Redesigning a minibinder against a ribonuclease P protein

The target is the ribonuclease P protein component from Myxococcota, or possibly one domain of it: MPDERHPKSARVRRRAEYRRVQSKGRKVHTRRFIVLVHPCPEGVAGPRLGATITKKVGPAVQRNRIKRVLREVFRRHRDLFPAGCDYVFIAKKGATPPGYEELLAELRGARRALQRTATRCLQPA

The starting design is a minibinder of 63 residues: QNPTFRMEGGKLIQEGEPKDLYDAYIAFMNFLYETDDEEERERAQEQFDDVIEEIMDREEEEQ

This is the structural model for those sequences.
Amino acid sequence: MPDERHPKSARVRRRAEYRRVQSKGRKVHTRRFIVLVHPCPEGVAGPRLGATITKKVGPAVQRNRIKRVLREVFRRHRDLFPAGCDYVFIAKKGATPPGYEELLAELRGARRALQRTATRCLQPA
Amino acid sequence: QNPTFRMEGGKLIQEGEPKDLYDAYIAFMNFLYETDDEEERERAQEQFDDVIEEIMDREEEEQ
Repeated sequence: MPDERHPKSARVRRRAEYRRVQSKGRKVHTRRFIVLVHPCPEGVAGPRLGATITKKVGPAVQRNRIKRVLREVFRRHRDLFPAGCDYVFIAKKGATPPGYEELLAELRGARRALQRTATRCLQPA
Repeated sequence: QNPTFRMEGGKLIQEGEPKDLYDAYIAFMNFLYETDDEEERERAQEQFDDVIEEIMDREEEEQ
């Protein structure tokens, strides 16, 4: 007799990679970026930052500068990025590289949208 | 169903078609989470940026 009188819990709480939420309403637009907002995987408190800066934005040195400035703003201004979510920045076509203060001002302008989108992201369907 | 990524011979292999940017990103993050080799991560990231460009172009064409 197998010791499995109860069903295995294997089908309960699959890994977060399959918890796909609908993407509509999960984008925040800023002057230079589309920001995708998604719940962190299970066991990850967040917030976490990602960035995709395509070659159409400029040379690799400039693209790496954008990533660095973004990381610095993210590190220093966590109030803009509620916990529990991943925030992925995708540079728009024609985005010019911002300086630190310019990027910070841009993201502060999107603060309410970021906070509302993160709240929706974490609500049960 | 859901798209996935893996590295094979230095080439980023995409299986499944992402519906949009969001779908592609989630698949790529899951690949990165399971990939520890720094060289492979960097090589994959460069190729993934190209995938994003293709999706953006495709979405414009469908408009």

The site centres on the target's strands, where L36, V88 and I90 offer a nonpolar surface alongside H38, R48 and T52. Nearby are its basic residues R15, K55, K56, K67 and K93. At the start, the binder's first helix lays Y22, Y25 and I26 on the strands, while its second helix turns acidic side chains toward the lysines.

All structures and outcomes here are computed rather than measured, so the effects on binding may be mistaken. Each round modifies the best design so far, the incumbent, and its substitutions are kept only if the variant ranks higher.

Q: Round 1 changes the binder's Y to I at position 25 and E to Y at position 53. How does it compare with the start?

A: It ranks about the same. I25 keeps the tyrosine's contacts with target L36 and V88 and adds I90, while Y53 touches target K56 but gives up T54. The binder shifts, bringing its M29 onto target R48, G50 and V88 and taking its Y22 off target S23. The gains and losses may cancel.

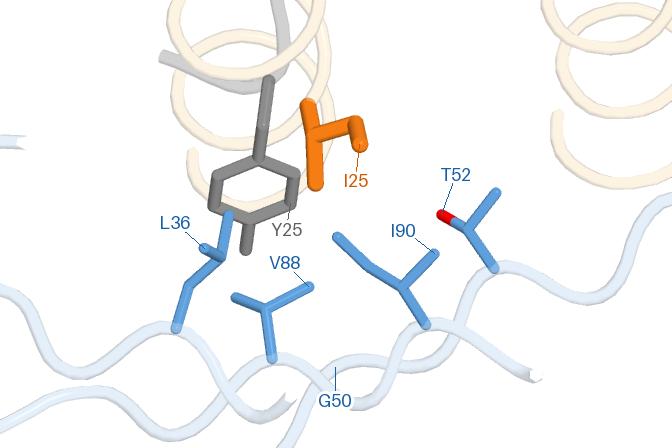
Y to I at position 25, with the old side chain gray, the new one orange, and target residues including L36, V88 and I90 blue. Here and below, any dashes link polar atoms that lie close in one sampled model; some don't hold up in repeat predictions, and the text doesn't count them.

Q: What happens in round 2, with E to D at position 34 and M to S at position 56?

A: The ranking hardly moves. The shorter D34 loses the salt bridge to target R15, and position 56 only grazes the target before and after. Binder I52 gains target I90, while binder N30 leaves target E17. The R15 bridge seems dispensable here.

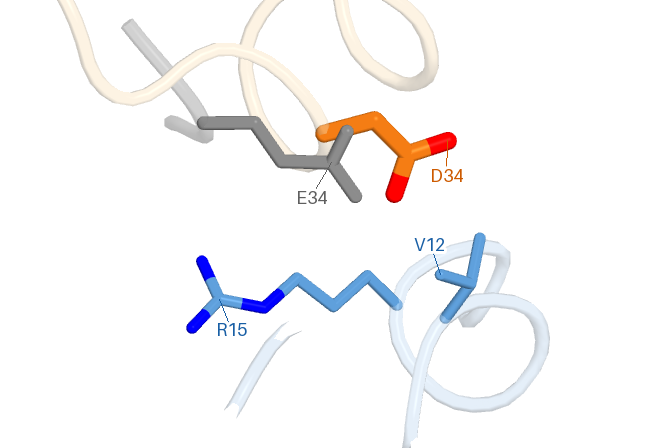
E to D at position 34, with target V12 and R15.

Q: Round 3 pairs D to A at position 50 with E to M at position 53. What follows?

A: This variant ranks lower. In the incumbent, D50 forms a salt bridge with target K55, and E53 rests against target T54 and K56. Removing two negative charges beside these lysines is a plausible cause, but the variant cannot be placed reliably, so its contacts are unknown.

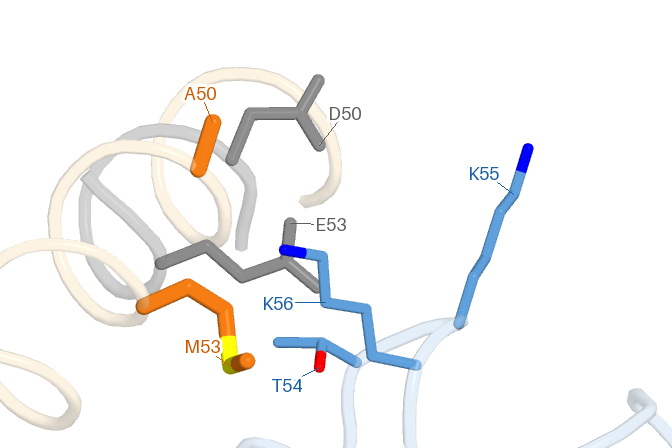
D to A at position 50 and E to M at position 53, with target T54, K55 and K56.

Q: How does round 4 fare, with L to G at position 21 and N to I at position 30?

A: It falls below the incumbent. L21 only brushes target L36 and I90, and N30 lies against target E17. The variant has no dependable docked structure. Glycine may loosen the first helix, or isoleucine may suit its charged surroundings poorly, but the effects cannot be separated.

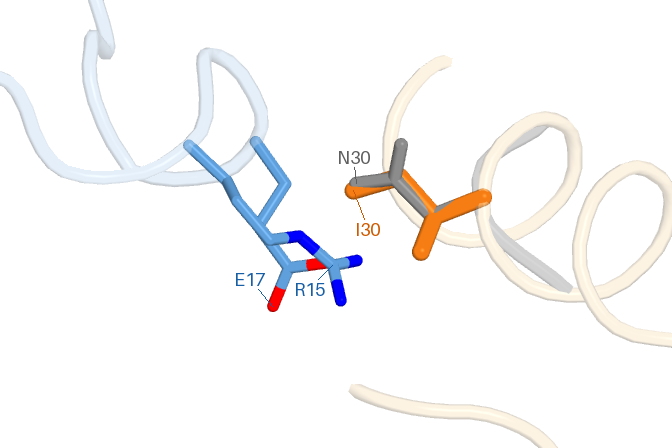
N to I at position 30, overlaid on the incumbent's pose, with target R15 and E17.

Q: Round 5 makes one substitution, E to D at position 60. Where does it rank?

A: Roughly level with the incumbent. Both acids form a salt bridge with target K93, which apparently tolerates a partner one carbon shorter.

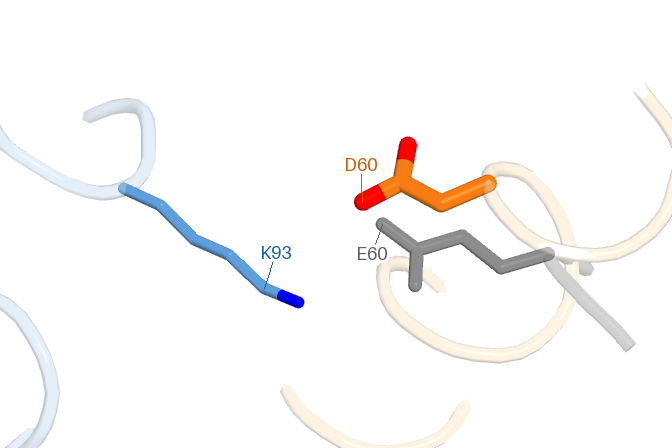
E to D at position 60, with target K93.

Q: What does Y to S at position 25 do in round 6?

A: The design ranks far higher and becomes the incumbent. Tyrosine touches target L36 and V88, whereas serine touches only V88. The binder shifts, and its M29 settles onto target R48, L49 and G50, although its Y22 leaves target V21 and its N30 leaves target E17. A small side chain probably lets the helix sit better on the strands. M29 gains similar contacts in round 1 without benefit, so those alone are unlikely to explain the rise.

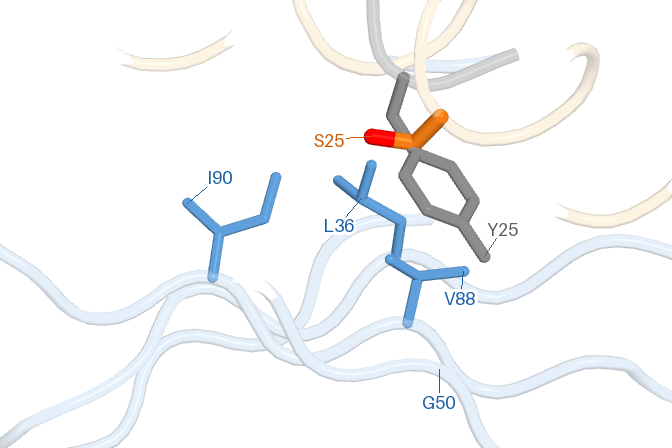
Y to S at position 25, with target L36, G50, V88 and I90.

Q: Round 7 combines L to W at position 21 with Y to D at position 33. What is the result?

A: A far lower rank. In the incumbent, L21 now rests on target I90, while Y33 lies against target R48 and hydrogen bonds to the backbone of L49. No trustworthy placement emerges for the variant. Tryptophan may be too bulky, and aspartate lacks tyrosine's ring and reach, so either could contribute.

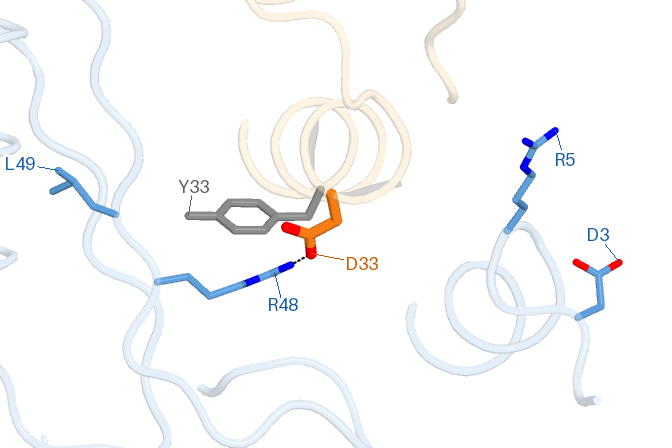
Y to D at position 33, with target D3, R5, R48 and L49.

Q: Round 8 changes Q to H at position 45. How does the design respond?

A: It ranks far lower. Both side chains hydrogen bond to the backbone of target A51, so the contacts do not explain the drop. A rigid ring may fit beside this strand less comfortably than a flexible amide.

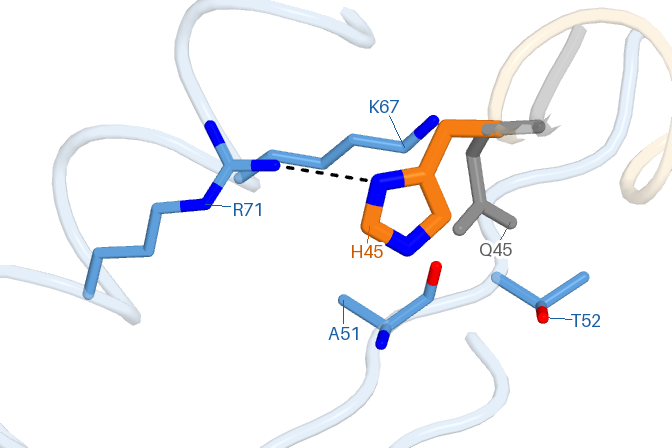
Q to H at position 45, with target A51, T52, K67 and R71.

Q: What comes of round 9, with Y to D at position 33 and D to E at position 49?

A: The pair ranks lower. The binder shifts, and D33 forms a salt bridge with target R48, replacing the ring's packing and its hydrogen bond to the backbone of target L49. E49 retains the contacts with target T52 and I53 and the salt bridge to K67. Losing tyrosine looks the likelier cost, though neither substitution is tested alone.

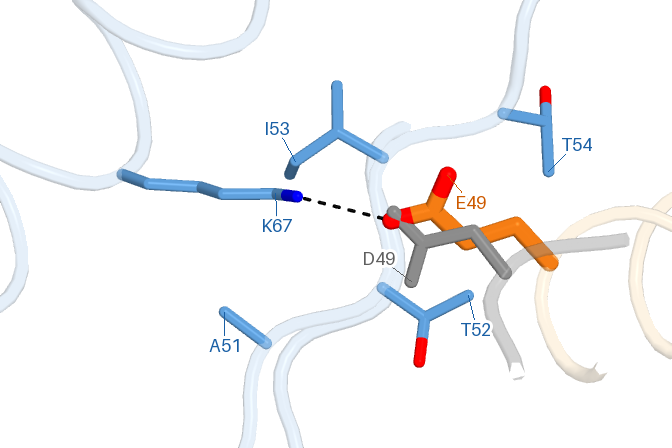
D to E at position 49, with target T52, I53 and K67.

Q: Round 10 brings D to N at position 20 and Y to L at position 22. Where does this variant land?

A: It ranks higher, and both substitutions carry forward. Loop position 20 goes from grazing target R20 and S23 to having no lasting contact. Y22 touches target S23, R26, L36 and H38 and hydrogen bonds to the backbone of V37, whereas L22 touches just G25 and L36. As the binder resettles, its M29 reaches target H38, its D49 hydrogen bonds to target T52, and its I52 meets target I90. The smaller leucine may trade local contacts for a better fit of both helices, though N20 could also contribute.

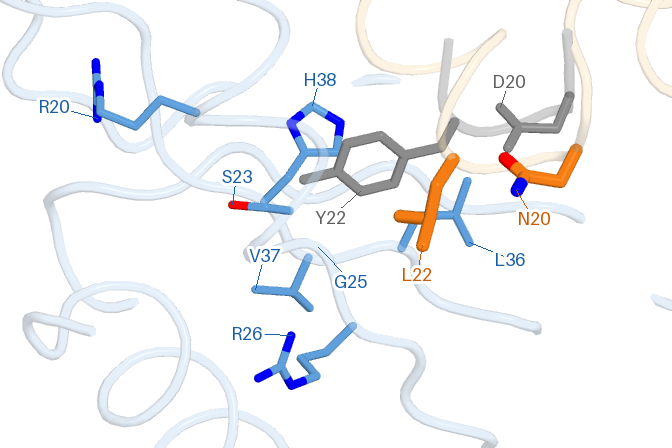
D to N at position 20 and Y to L at position 22, with target residues including S23, G25, L36 and H38.

Q: Round 11 applies Q to H at position 45 to this incumbent. How does it fare?

A: Again the rank falls steeply. Q45 now hydrogen bonds to both target T52 and the backbone of A51, and histidine keeps only the latter. Since histidine also ranks far lower in round 8, the lost bond is probably only part of the reason.

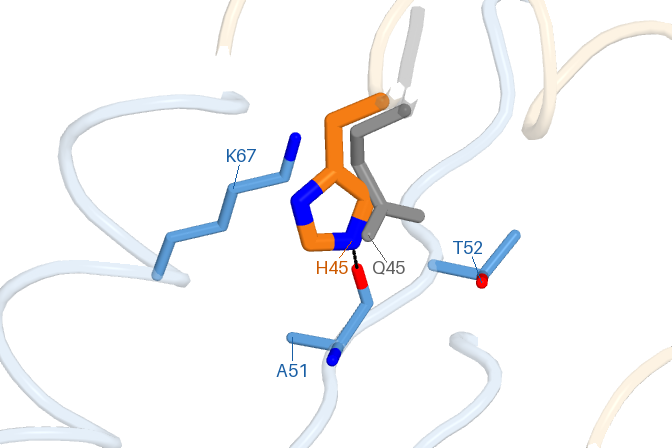
Q to H at position 45, with target A51, T52 and K67.

Q: What is the effect of S to M at position 25 in round 12?

A: The variant ranks far lower. By now S25 hydrogen bonds to target H38. Methionine exchanges that bond for contacts with target T52, V88 and I90. The binder moves, and its M29, Q45 and I52 lose their links to target H38, T52 and I90, respectively. Extra bulk here seems to displace useful contacts on both helices.

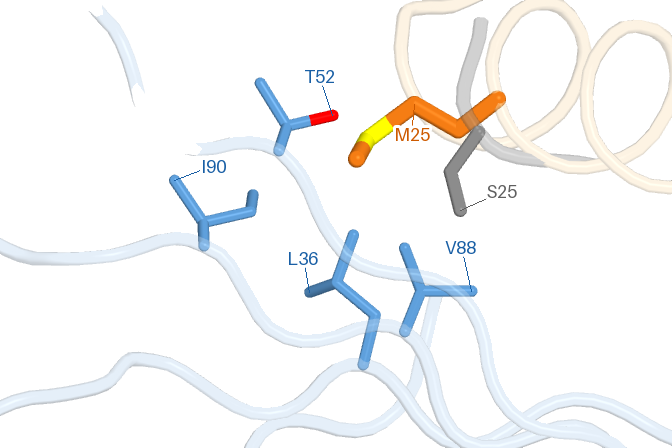
S to M at position 25, with the old binder overlaid on the new pose beside target L36, T52, V88 and I90.

Q: Round 13 joins S to N at position 25 with N to H at position 30. How do they rank?

A: Far below the incumbent. N25 rests against target L36 and V88 without the hydrogen bond to H38. N30 skims target Y18, P41 and R48, while H30 finds no consistent partner. Binder D49 also loses its hydrogen bond to target T52. Even asparagine may be too large for position 25, although H30 could share the blame.

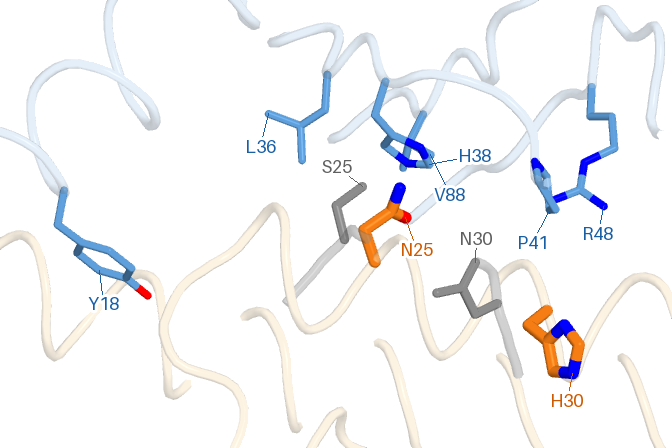
S to N at position 25 and N to H at position 30, with target residues including L36, H38, R48 and V88.

Q: What happens in round 14, with S to Y at position 25 and D to E at position 57?

A: This design ranks far lower. Y25 loses the bond to target H38 but spreads over L36, T52, V88 and I90 and hydrogen bonds to T52. E57 keeps the salt bridge to target K56 and also packs against it. The shifted binder gains contacts with target Y18 through its Q14, P18 and A24, but its Q45 and I52 lose target T52 and I90, as in round 12. That resemblance points to bulk at position 25 as the probable cause.

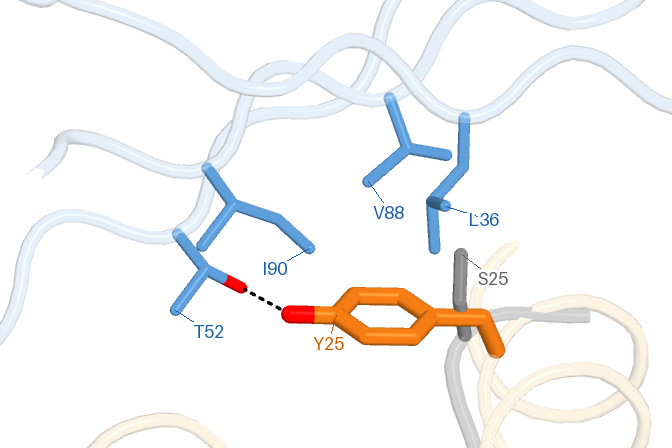
S to Y at position 25, with the old binder overlaid on the new pose beside target L36, T52, V88 and I90.

Q: Round 15 changes only M to S at position 56. What is the outcome?

A: The rank drops sharply. M56 lies against target I90, whereas serine makes no stable contact, and binder Q45 and D49 both lose their hydrogen bonds to target T52. The same substitution is part of a neutral pair in round 2, where methionine scarcely reaches the target. Its long nonpolar chain seems to matter once it is seated on I90.

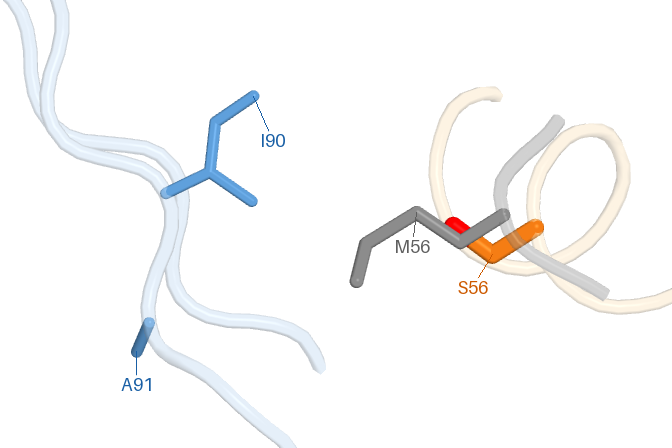
M to S at position 56, with target I90 and A91.

Q: Round 16 pairs P to V at position 3 with L to I at position 22. How does it compare?

A: It ranks higher and takes over as the incumbent. In the binder's opening loop, P3 rests on target Y18, which V3 only brushes. I22 keeps leucine's contacts with target G25 and L36 and adds R26. Isoleucine's branching may suit this spot better, but the gain belongs to the pair.

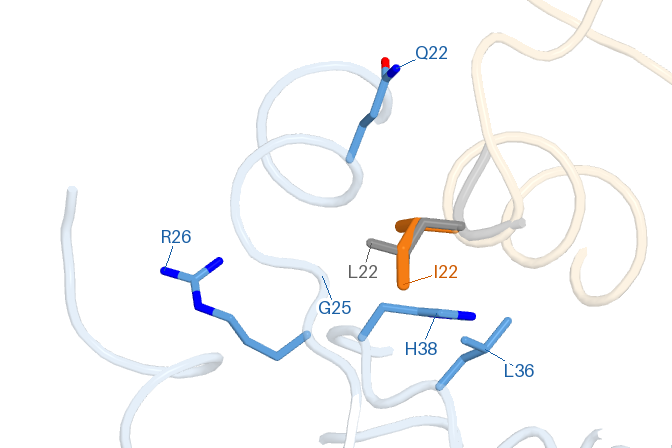
L to I at position 22, with target residues including G25, R26 and L36.

The best design overall comes from round 16 and ranks far higher than the start. It carries V3, N20, I22 and S25, and its interface is predicted with confidence.

Its sequence is: QNVTFRMEGGKLIQEGEPKNLIDASIAFMNFLYETDDEEERERAQEQFDDVIEEIMDREEEEQ

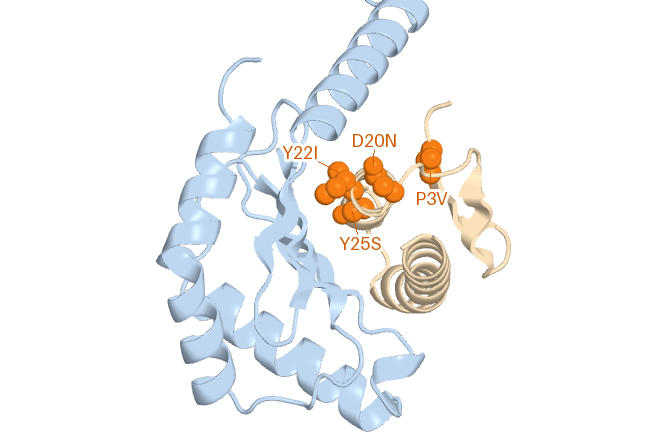
The final complex, with the target pale blue, the binder pale orange, and side chains that differ from the start as orange spheres.

Against this target, the predictions favor a first helix with a very small residue at position 25, where serine can hydrogen bond to target H38. Around it, nonpolar L21, I22, I26 and M29 cover a surface that includes target L36, H38, V88 and I90. Position 33 appears best served by tyrosine, which lies on target R48 and reaches the backbone of L49.

On the second helix, they favor glutamine at position 45 for hydrogen bonds to target A51 and T52, and nonpolar I52 and M56 against target I90. The binder's acidic D49, D50, D57 and E60 pair with target K67, K55, K56 and K93, respectively, and either acid seems acceptable at position 60.

The predictions argue against larger residues at position 25, histidine at 45, and serine at 56 once methionine is engaged. Paired substitutions warn more tentatively against glycine or tryptophan at 21, aspartate at 33, and removing both acids at 50 and 53. Above all, they favor side chains that let both helices engage the target together.